The target is a bacterial transcriptional activator domain-containing protein.

Target sequence: MDRVDSFLRSQKNNPAVYIQYILANRLEDESGAIMEQLMSKYKRVTVQATYKAAYGLYRKDMAAVQEAVPHIRYSDYRAYYETVLLLEDGKAAQAREHLESIRKQWMRLALLAEIELKAGNSETAIKHAREAVDASRGIQRYVLHKEYERTLPQAVEA

Starting minibinder: SFLSDDDRVVEIVNDGIHIASIVFEEAMRKGMNEDEINKLVDKKARKYPPEVAKVAKMVAKFFIDEAKKQ

Predicted structure:
Amino acid sequence: MDRVDSFLRSQKNNPAVYIQYILANRLEDESGAIMEQLMSKYKRVTVQATYKAAYGLYRKDMAAVQEAVPHIRYSDYRAYYETVLLLEDGKAAQAREHLESIRKQWMRLALLAEIELKAGNSETAIKHAREAVDASRGIQRYVLHKEYERTLPQAVEA
Amino acid sequence: SFLSDDDRVVEIVNDGIHIASIVFEEAMRKGMNEDEINKLVDKKARKYPPEVAKVAKMVAKFFIDEAKKQ
Repeated sequence: MDRVDSFLRSQKNNPAVYIQYILANRLEDESGAIMEQLMSKYKRVTVQATYKAAYGLYRKDMAAVQEAVPHIRYSDYRAYYETVLLLEDGKAAQAREHLESIRKQWMRLALLAEIELKAGNSETAIKHAREAVDASRGIQRYVLHKEYERTLPQAVEA
Repeated sequence: SFLSDDDRVVEIVNDGIHIASIVFEEAMRKGMNEDEINKLVDKKARKYPPEVAKVAKMVAKFFIDEAKKQ
């Protein structure tokens, strides 16, 4: 984690990578500027939509996420955000069914952790969150670890 | 540029970081030079797109350079 942290900090001139560091560390003062850089750099709607969904979720702006998702190409990332929207709409049963279409194990486990957490099943949520971190790697492991340090610290404690 | 699609950028960089981490651990244990490190990256990345090996070499060099500052 320390080495990935140092690498991501070094990527200020690569906004496609550096945004992961900004959002994972809640560098709110930089987040708007990096989004402007990305929207200026990438003009394709499908590319912009992926960043808009991530930024919307970061800000807890579910309307922004909902507007962005239909423009994301079919992928695990689109299904991930669709599942998040279902869960935020209180449709946990539909969210459980929908996440089964996701191929990436770490995404399914992270969504299961969210579902269990909202259901009040903290021990199960911690188990799934630990499993999600273990199934992830690289930037995604770094991001999950940073998120769980704030939201579910028992999942990342030694 | 590494990619034509944004989804692939993140996945290539994640795979590159993963391989770089494995290679870095072995390189530090065995005292490998840069040429040996790059050959090990190519070996570990042979089942991945060529862009993954490029990222892995860059990241491994970054990890080693950072370790030398300590």

All structures and binding effects here were computed with a model, not measured.

Mutating the binder's alanine 67 to tryptophan was predicted to be inconsequential for binding. Neither side chain made a lasting contact with the target from this spot in helix 3, so the extra bulk apparently went unused. The starting design remained the parent.

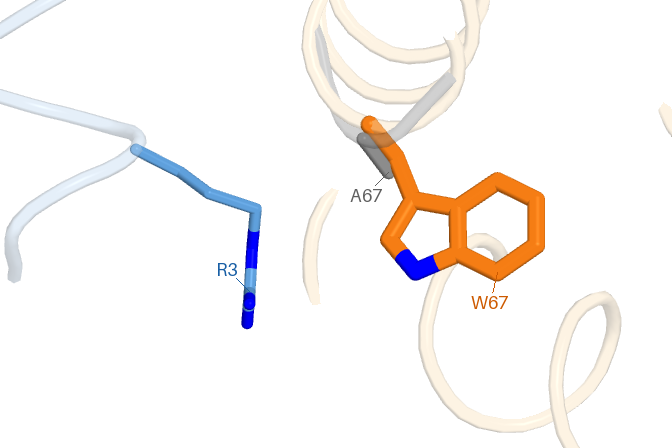
Alanine 67 to tryptophan, with the old side chain in gray, the new one in orange and the target's Arg3 in blue. Only one of the repeated predictions is pictured each time, with dashes for its possible hydrogen bonds; some don't hold up in repeat predictions, and the text doesn't count them.

The glutamate 11 to arginine mutant was expected to bind about as well as the parent. In helix 1, Glu11 had hydrogen-bonded to the target's Tyr77 and formed a salt bridge with its Lys104, and arginine kept neither. The binder shifted and its N-terminal loop picked up contacts, which may have offset the loss. Glutamate stayed.

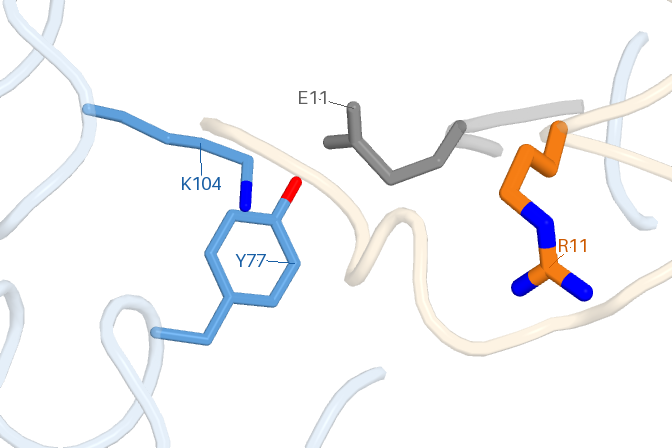
Glutamate 11 to arginine, with target residues Tyr77 and Lys104.

Following phenylalanine 62 to tyrosine, the target was predicted to be bound better than by the parent. This helix 3 ring still lay against the target's Ser6, Phe7 and Ser10, and its new hydroxyl hydrogen-bonded to the side chain and backbone of Ser6. The pose also moved, bringing binder Asp5 to target residues Tyr42 through Arg44, while binder Glu11 and Val13 let go of target Lys104 and Ile139, respectively. The gain could have come from the hydroxyl, the new pose or both. This variant became the parent.

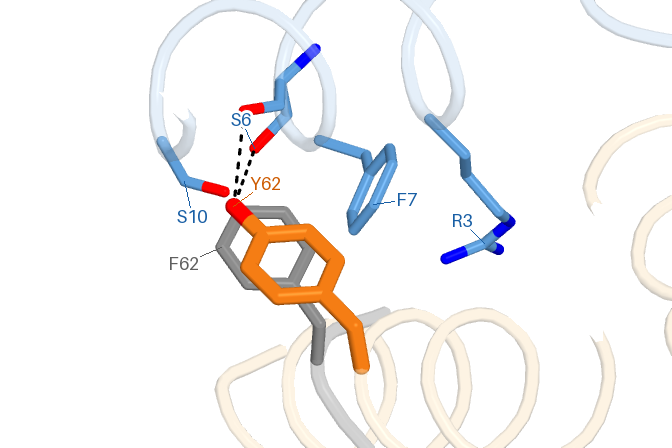
Phenylalanine 62 to tyrosine, with the target's Arg3, Ser6, Phe7 and Ser10.

Carrying valine 13 to tyrosine, the design was modelled as a far stronger binder than the parent. From helix 1, valine had reached only the target's Val17. Tyrosine spanned Phe7, Val17 and Ile139 and hydrogen-bonded to the target's Asn14. A large ring with a polar tip plausibly suited this hydrophobic patch with an amide at its edge. The binder also resettled, giving up the recent Asp5 contacts while its own Asn14 bonded to the backbone of target Ile139. Tyr13 was carried forward alongside Tyr62.

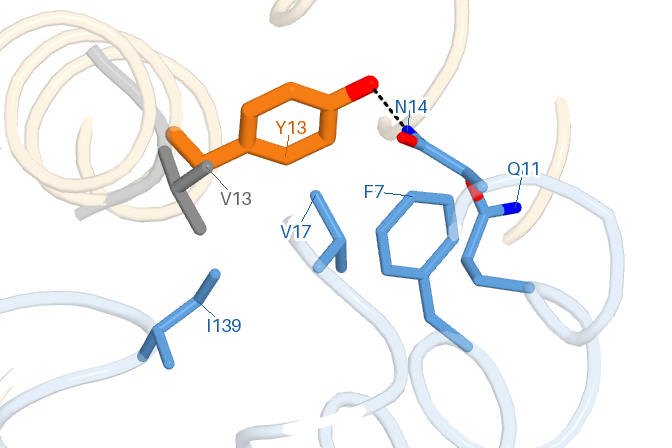
Valine 13 to tyrosine, with the old binder laid onto the new pose and the target's Phe7, Gln11, Asn14, Val17 and Ile139 drawn.

With leucine 3 to alanine and glutamate 66 to isoleucine, the binder held the target about as firmly in the model. Leu3, in the N-terminal loop, had no stable partner, whereas the Ala3 backbone hydrogen-bonded to target Gln20. In helix 3, Glu66 had only grazed target Ser6, and Ile66 leaned on target Arg3. The added contacts brought no clear benefit, and neither mutation was kept.

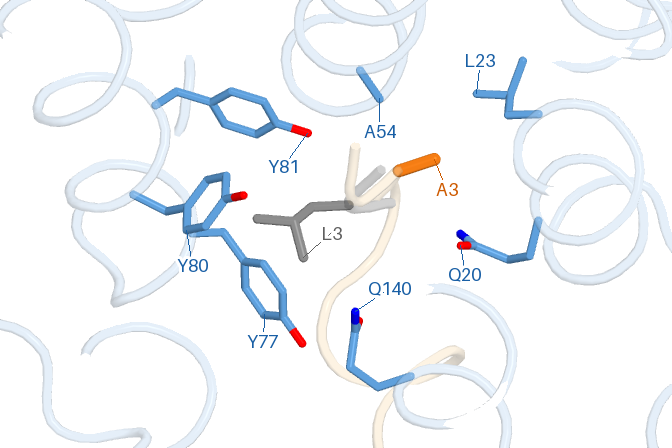
Leucine 3 to alanine, with target residues including Gln20, Leu23 and Tyr77.

Between the parent and the aspartate 5 to leucine variant, neither came out as the better predicted binder. This loop residue traded the target's Val47 for Gln20 and Tyr51 as the pose shifted, and binder Glu11 stopped resting against target Lys104. It looked like an even exchange, and the parent stood.

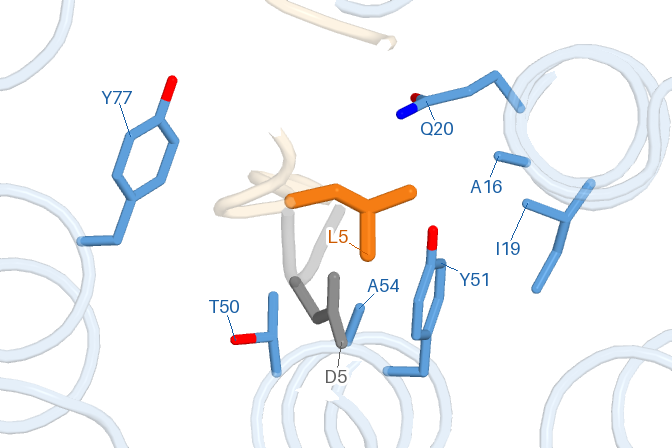
Aspartate 5 to leucine, with target residues including Ile19, Gln20 and Tyr51.

Combining aspartate 5 to phenylalanine with asparagine 14 to arginine was very harmful to predicted binding. In a shifted pose, Phe5 left the target's Val47 for a broader surface formed by Ile19, Gln20, Tyr51 and Ala54. In helix 1, binder Asn14 had hydrogen-bonded to the backbone of target Ile139 and Gln140. Arginine lost those bonds and put a positive charge near the target's Lys104 and Arg137. That seemed the likelier problem, though this pair alone could not separate the mutations. Both were dropped.

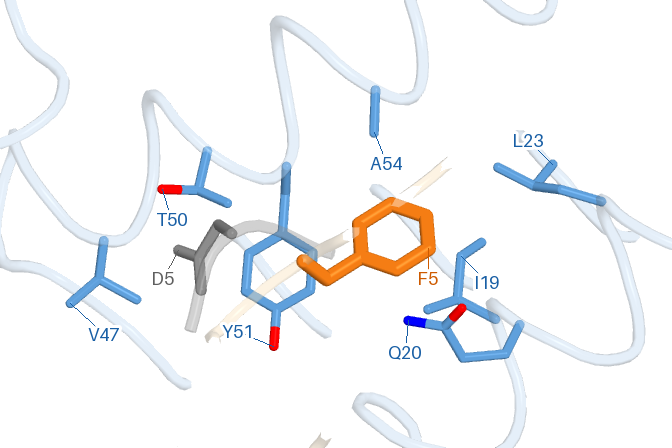
Aspartate 5 to phenylalanine, with target residues including Ile19, Gln20, Val47, Tyr51 and Ala54.

The serine 1 to threonine mutant was computed to bind much as the parent did. Serine had made no consistent contact from the tip of the chain, while threonine met the target's Trp106. A contact at a presumably mobile terminus may be worth little, and the mutation was not retained.

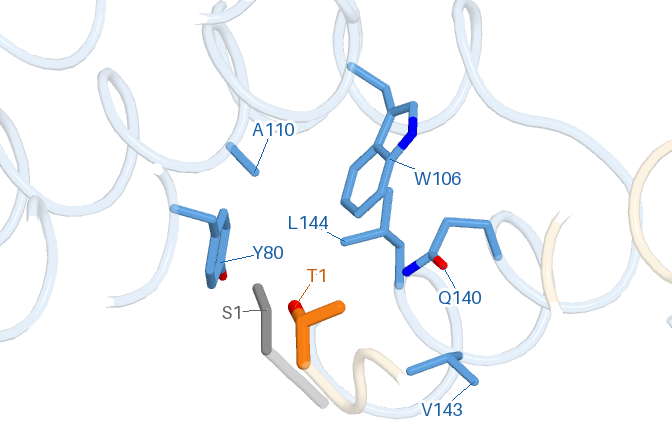
Serine 1 to threonine, with target residues including Tyr80, Trp106 and Ala110.

After asparagine 14 to arginine alone, the target was expected to be bound far worse than by the parent. Arginine still lay against target Arg137, but the bonds to the backbone of Ile139 and Gln140 were gone and its charge sat near target Lys104. Binder Tyr48 also lost its hydrogen bond to Arg137. This mutation was thus enough for a large loss without Phe5, probably through missing hydrogen bonds with repulsion on top. Asn14 stayed.

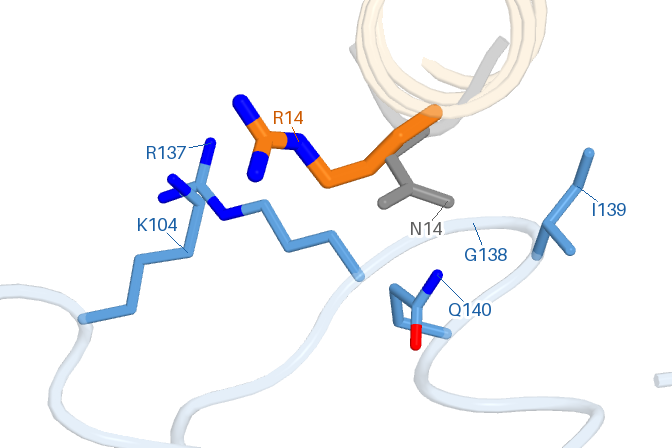
Asparagine 14 to arginine, with the target's Lys104 and Arg137 through Gln140.

Carrying phenylalanine 2 to tryptophan, the design was predicted to be much the same binder as the parent. Neither ring engaged the target steadily from the N-terminal loop. Elsewhere, binder Val9 gained a contact with target Ala16 and binder Tyr48 lost its bond to target Arg137. The parent was unchanged.

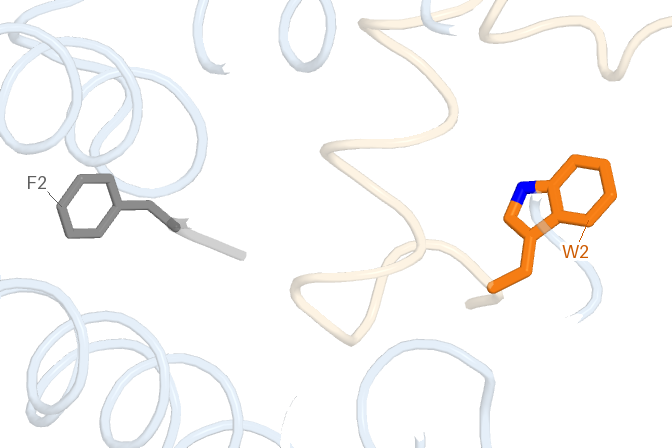
Phenylalanine 2 to tryptophan, with the old binder laid onto the new pose and no target residue near enough to draw.

With asparagine 14 to isoleucine, the modelled binder held the target far less firmly. Isoleucine is close to asparagine in size, but its side chain cannot hydrogen-bond, and in a shifted pose it only skimmed the target's Tyr77 and the loop from Arg137 to Gln140. Since an uncharged replacement also did badly, the amide's bonds to the target backbone were probably what mattered most. The variant was discarded.

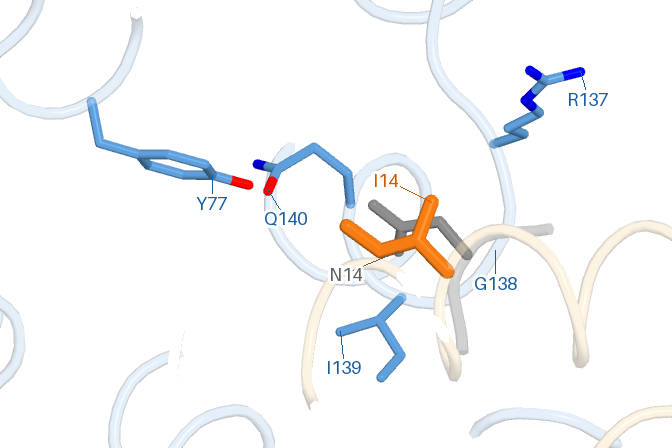
Asparagine 14 to isoleucine, with the target's Tyr77 and Arg137 through Gln140.

Of the parent and the serine 1 to glycine variant, neither was computed to bind better. The first residue had no persistent contact before or after, so removing its side chain seemingly cost nothing. Serine was kept.

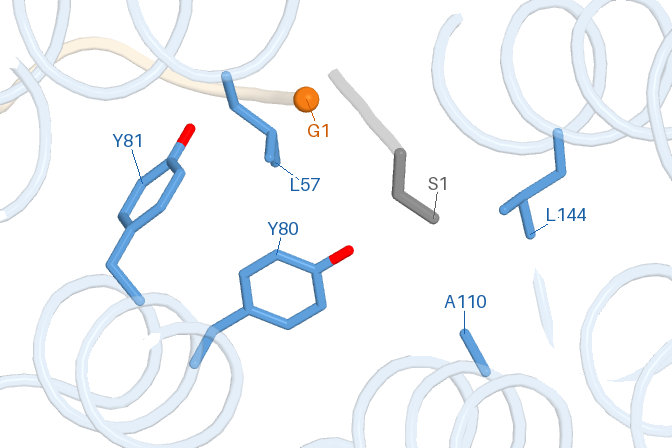
Serine 1 to glycine, with target residues including Leu57, Tyr80 and Tyr81.

For predicted binding, leucine 3 to threonine made no real difference. Swapping a hydrophobic side chain for a smaller, polar one left this loop position without a regular partner on the target, just as before. The mutation was set aside.

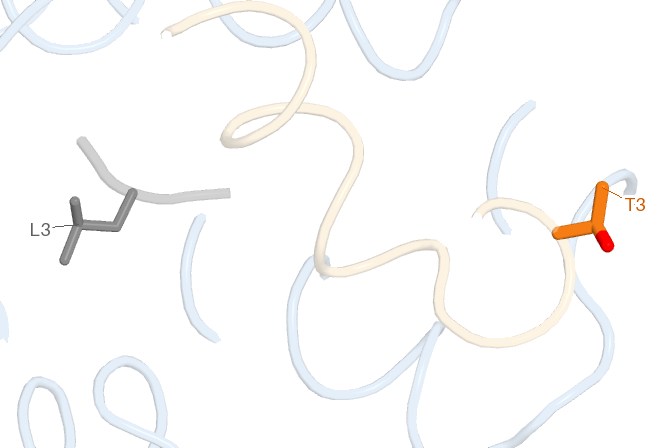
Leucine 3 to threonine, with the old binder overlaid on the new pose and no target residue within drawing range.

The double mutant of leucine 3 to methionine and phenylalanine 63 to leucine was expected to bind far less avidly than the parent. Met3 brushed the target's Arg73, where Leu3 had been free. In helix 3, Leu63 still touched target Arg3 as phenylalanine had, so the contacts did not explain the drop. Given the tolerance at position 3, losing the aromatic ring was the more plausible cause, but it was never tested alone. Neither mutation went forward.

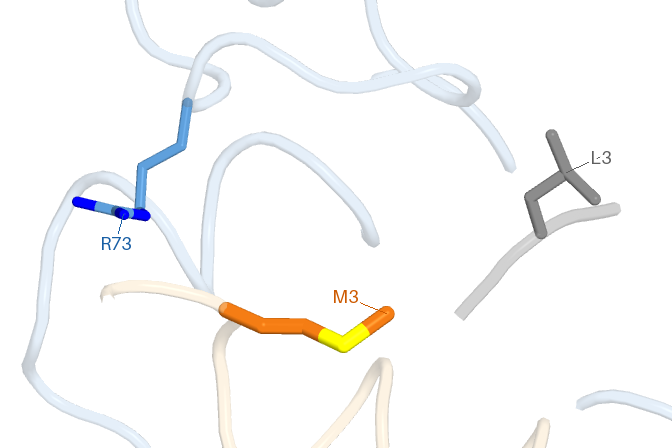
Leucine 3 to methionine, with the old binder laid onto the new pose and the target's Arg73 drawn.

Following tyrosine 13 to asparagine, the model had the target bound far worse than by the parent. The shorter side chain kept the target's Val17 but lost Phe7, Ile139 and the hydrogen bond to target Asn14. A polar group alone apparently could not replace the ring's reach and surface, and Tyr13 stayed.

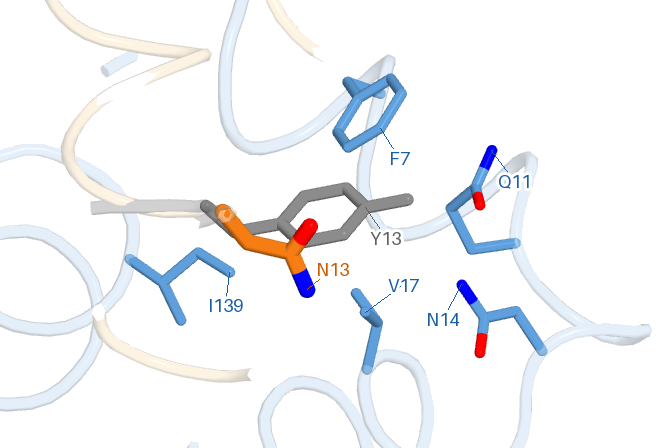
Tyrosine 13 to asparagine, with the target's Phe7, Gln11, Asn14, Val17 and Ile139.

Bearing serine 1 to methionine and serine 4 to leucine, the design was about the parent's equal in predicted binding. Neither serine had engaged the target. Met1 made only glancing contact with the target's Leu57, Tyr80 and Glu147, as did Leu4 with its Thr50 and Tyr77. The greasier tail seemed to find no snug site, and both serines were retained.

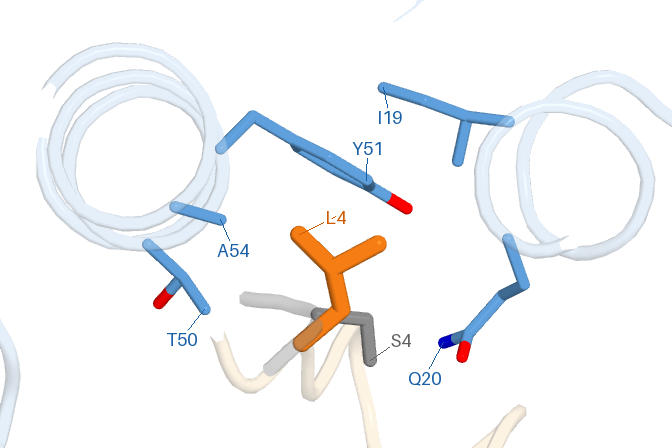
Serine 4 to leucine, with target residues including Gln20, Thr50 and Tyr51.

With aspartate 7 to tryptophan and tyrosine 13 to valine, the binder's computed hold on the target was far weaker. Asp7, in the loop before helix 1, had rested on target Tyr77, while tryptophan found no lasting partner. Val13 touched the target's Val17 and Ile139 but missed its Phe7 and Asn14. The earlier direct comparison of valine and tyrosine suggested that this reversal could account for the loss, leaving the share of Trp7 unknown. Both were rejected.

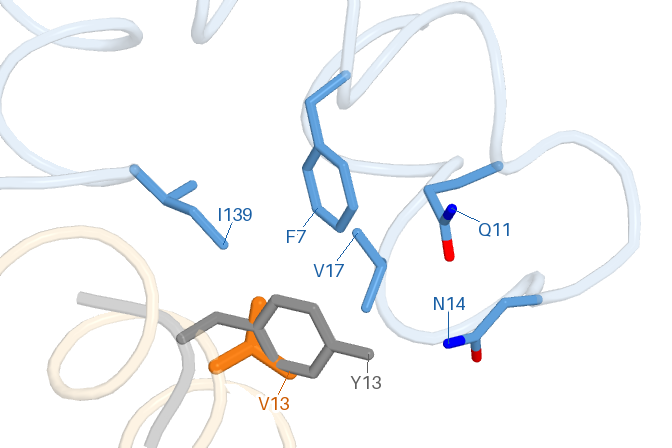
Tyrosine 13 to valine, with the target's Phe7, Gln11, Asn14, Val17 and Ile139.

Between the parent and the phenylalanine 24 to valine variant, the binding prediction favored neither. The helix 1 ring had lain against the target's Arg3, which valine scarcely reached. That contact appeared dispensable, but with nothing gained, Phe24 remained.

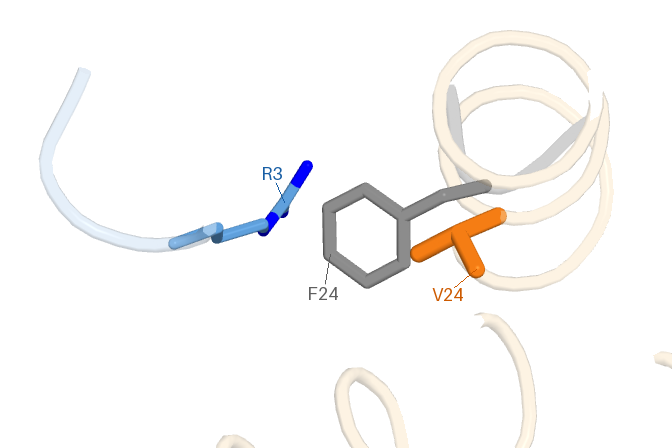
Phenylalanine 24 to valine, with the target's Arg3.

Pairing serine 21 to glutamate with tyrosine 62 to phenylalanine was beneficial for predicted binding. Ser21, in helix 1, had no steady partner, and glutamate only just reached the target's Val4. Phe62 gave up the hydrogen bonds to target Ser6 but stayed against Ser6, Phe7 and Ser10. The pose shifted, bringing binder Val9 onto target Ala16 and binder Phe63 onto target Val4. Neither mutation could be credited alone. Since tyrosine had helped before Tyr13 and Glu21 were present, the value of its hydroxyl may have depended on the surrounding sequence and pose. Both mutations were kept.

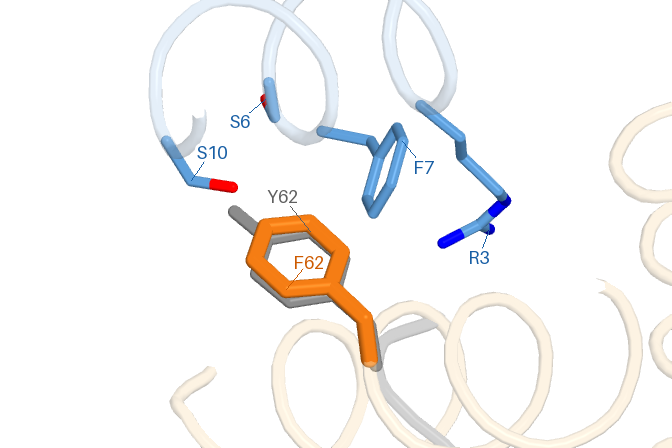
Tyrosine 62 to phenylalanine, with the target's Arg3, Ser6, Phe7 and Ser10.

That variant was the best overall, with a confidently modelled interface and far better predicted binding than the start. Its net changes were valine 13 to tyrosine and serine 21 to glutamate.

Final sequence: SFLSDDDRVVEIYNDGIHIAEIVFEEAMRKGMNEDEINKLVDKKARKYPPEVAKVAKMVAKFFIDEAKKQ

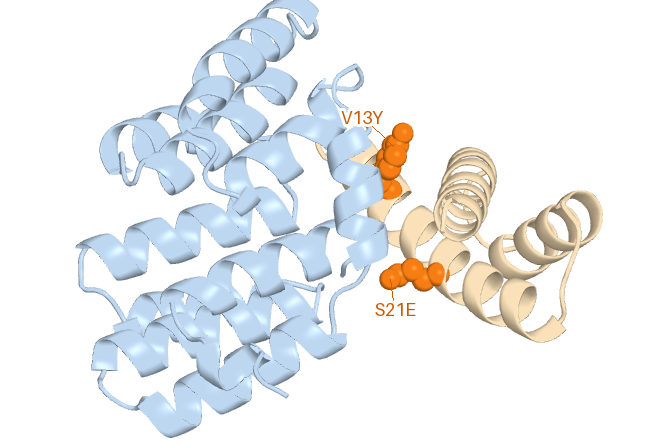
The whole final complex, with the target in pale blue, the binder in pale orange and side chains that differ from the start as orange spheres.

Against this target, the predictions most clearly favored a pair of neighbors in the binder's helix 1. Position 13 did best with tyrosine, long enough to cover the target's Phe7, Val17 and Ile139 and hydrogen-bond to its Asn14. Position 14 did best with asparagine, whose small amide bonded to the backbone of target Ile139 and Gln140. Around them, binder Asp15, His18 and Tyr48 engaged target Arg137, and binder Ile17, Met58 and Val59 gathered on target Phe7, though none of these was varied.

In helix 3, the predictions supported an aromatic ring at 62 against the target's Ser6, Phe7 and Ser10, with the hydroxyl optional, and less certainly phenylalanine at 63 beside its Arg3 and Val4. Glutamate at binder position 21 was favored in the one pairing tried, with Phe62. They argued against shrinking residue 13 or replacing the amide at 14 with a hydrophobic or positive side chain, the latter landing near the target's Lys104 and Arg137. Changes at binder positions 11, 24, 66 and 67 mattered little, and extra hydrophobic contacts from the N-terminal loop brought no predicted gain.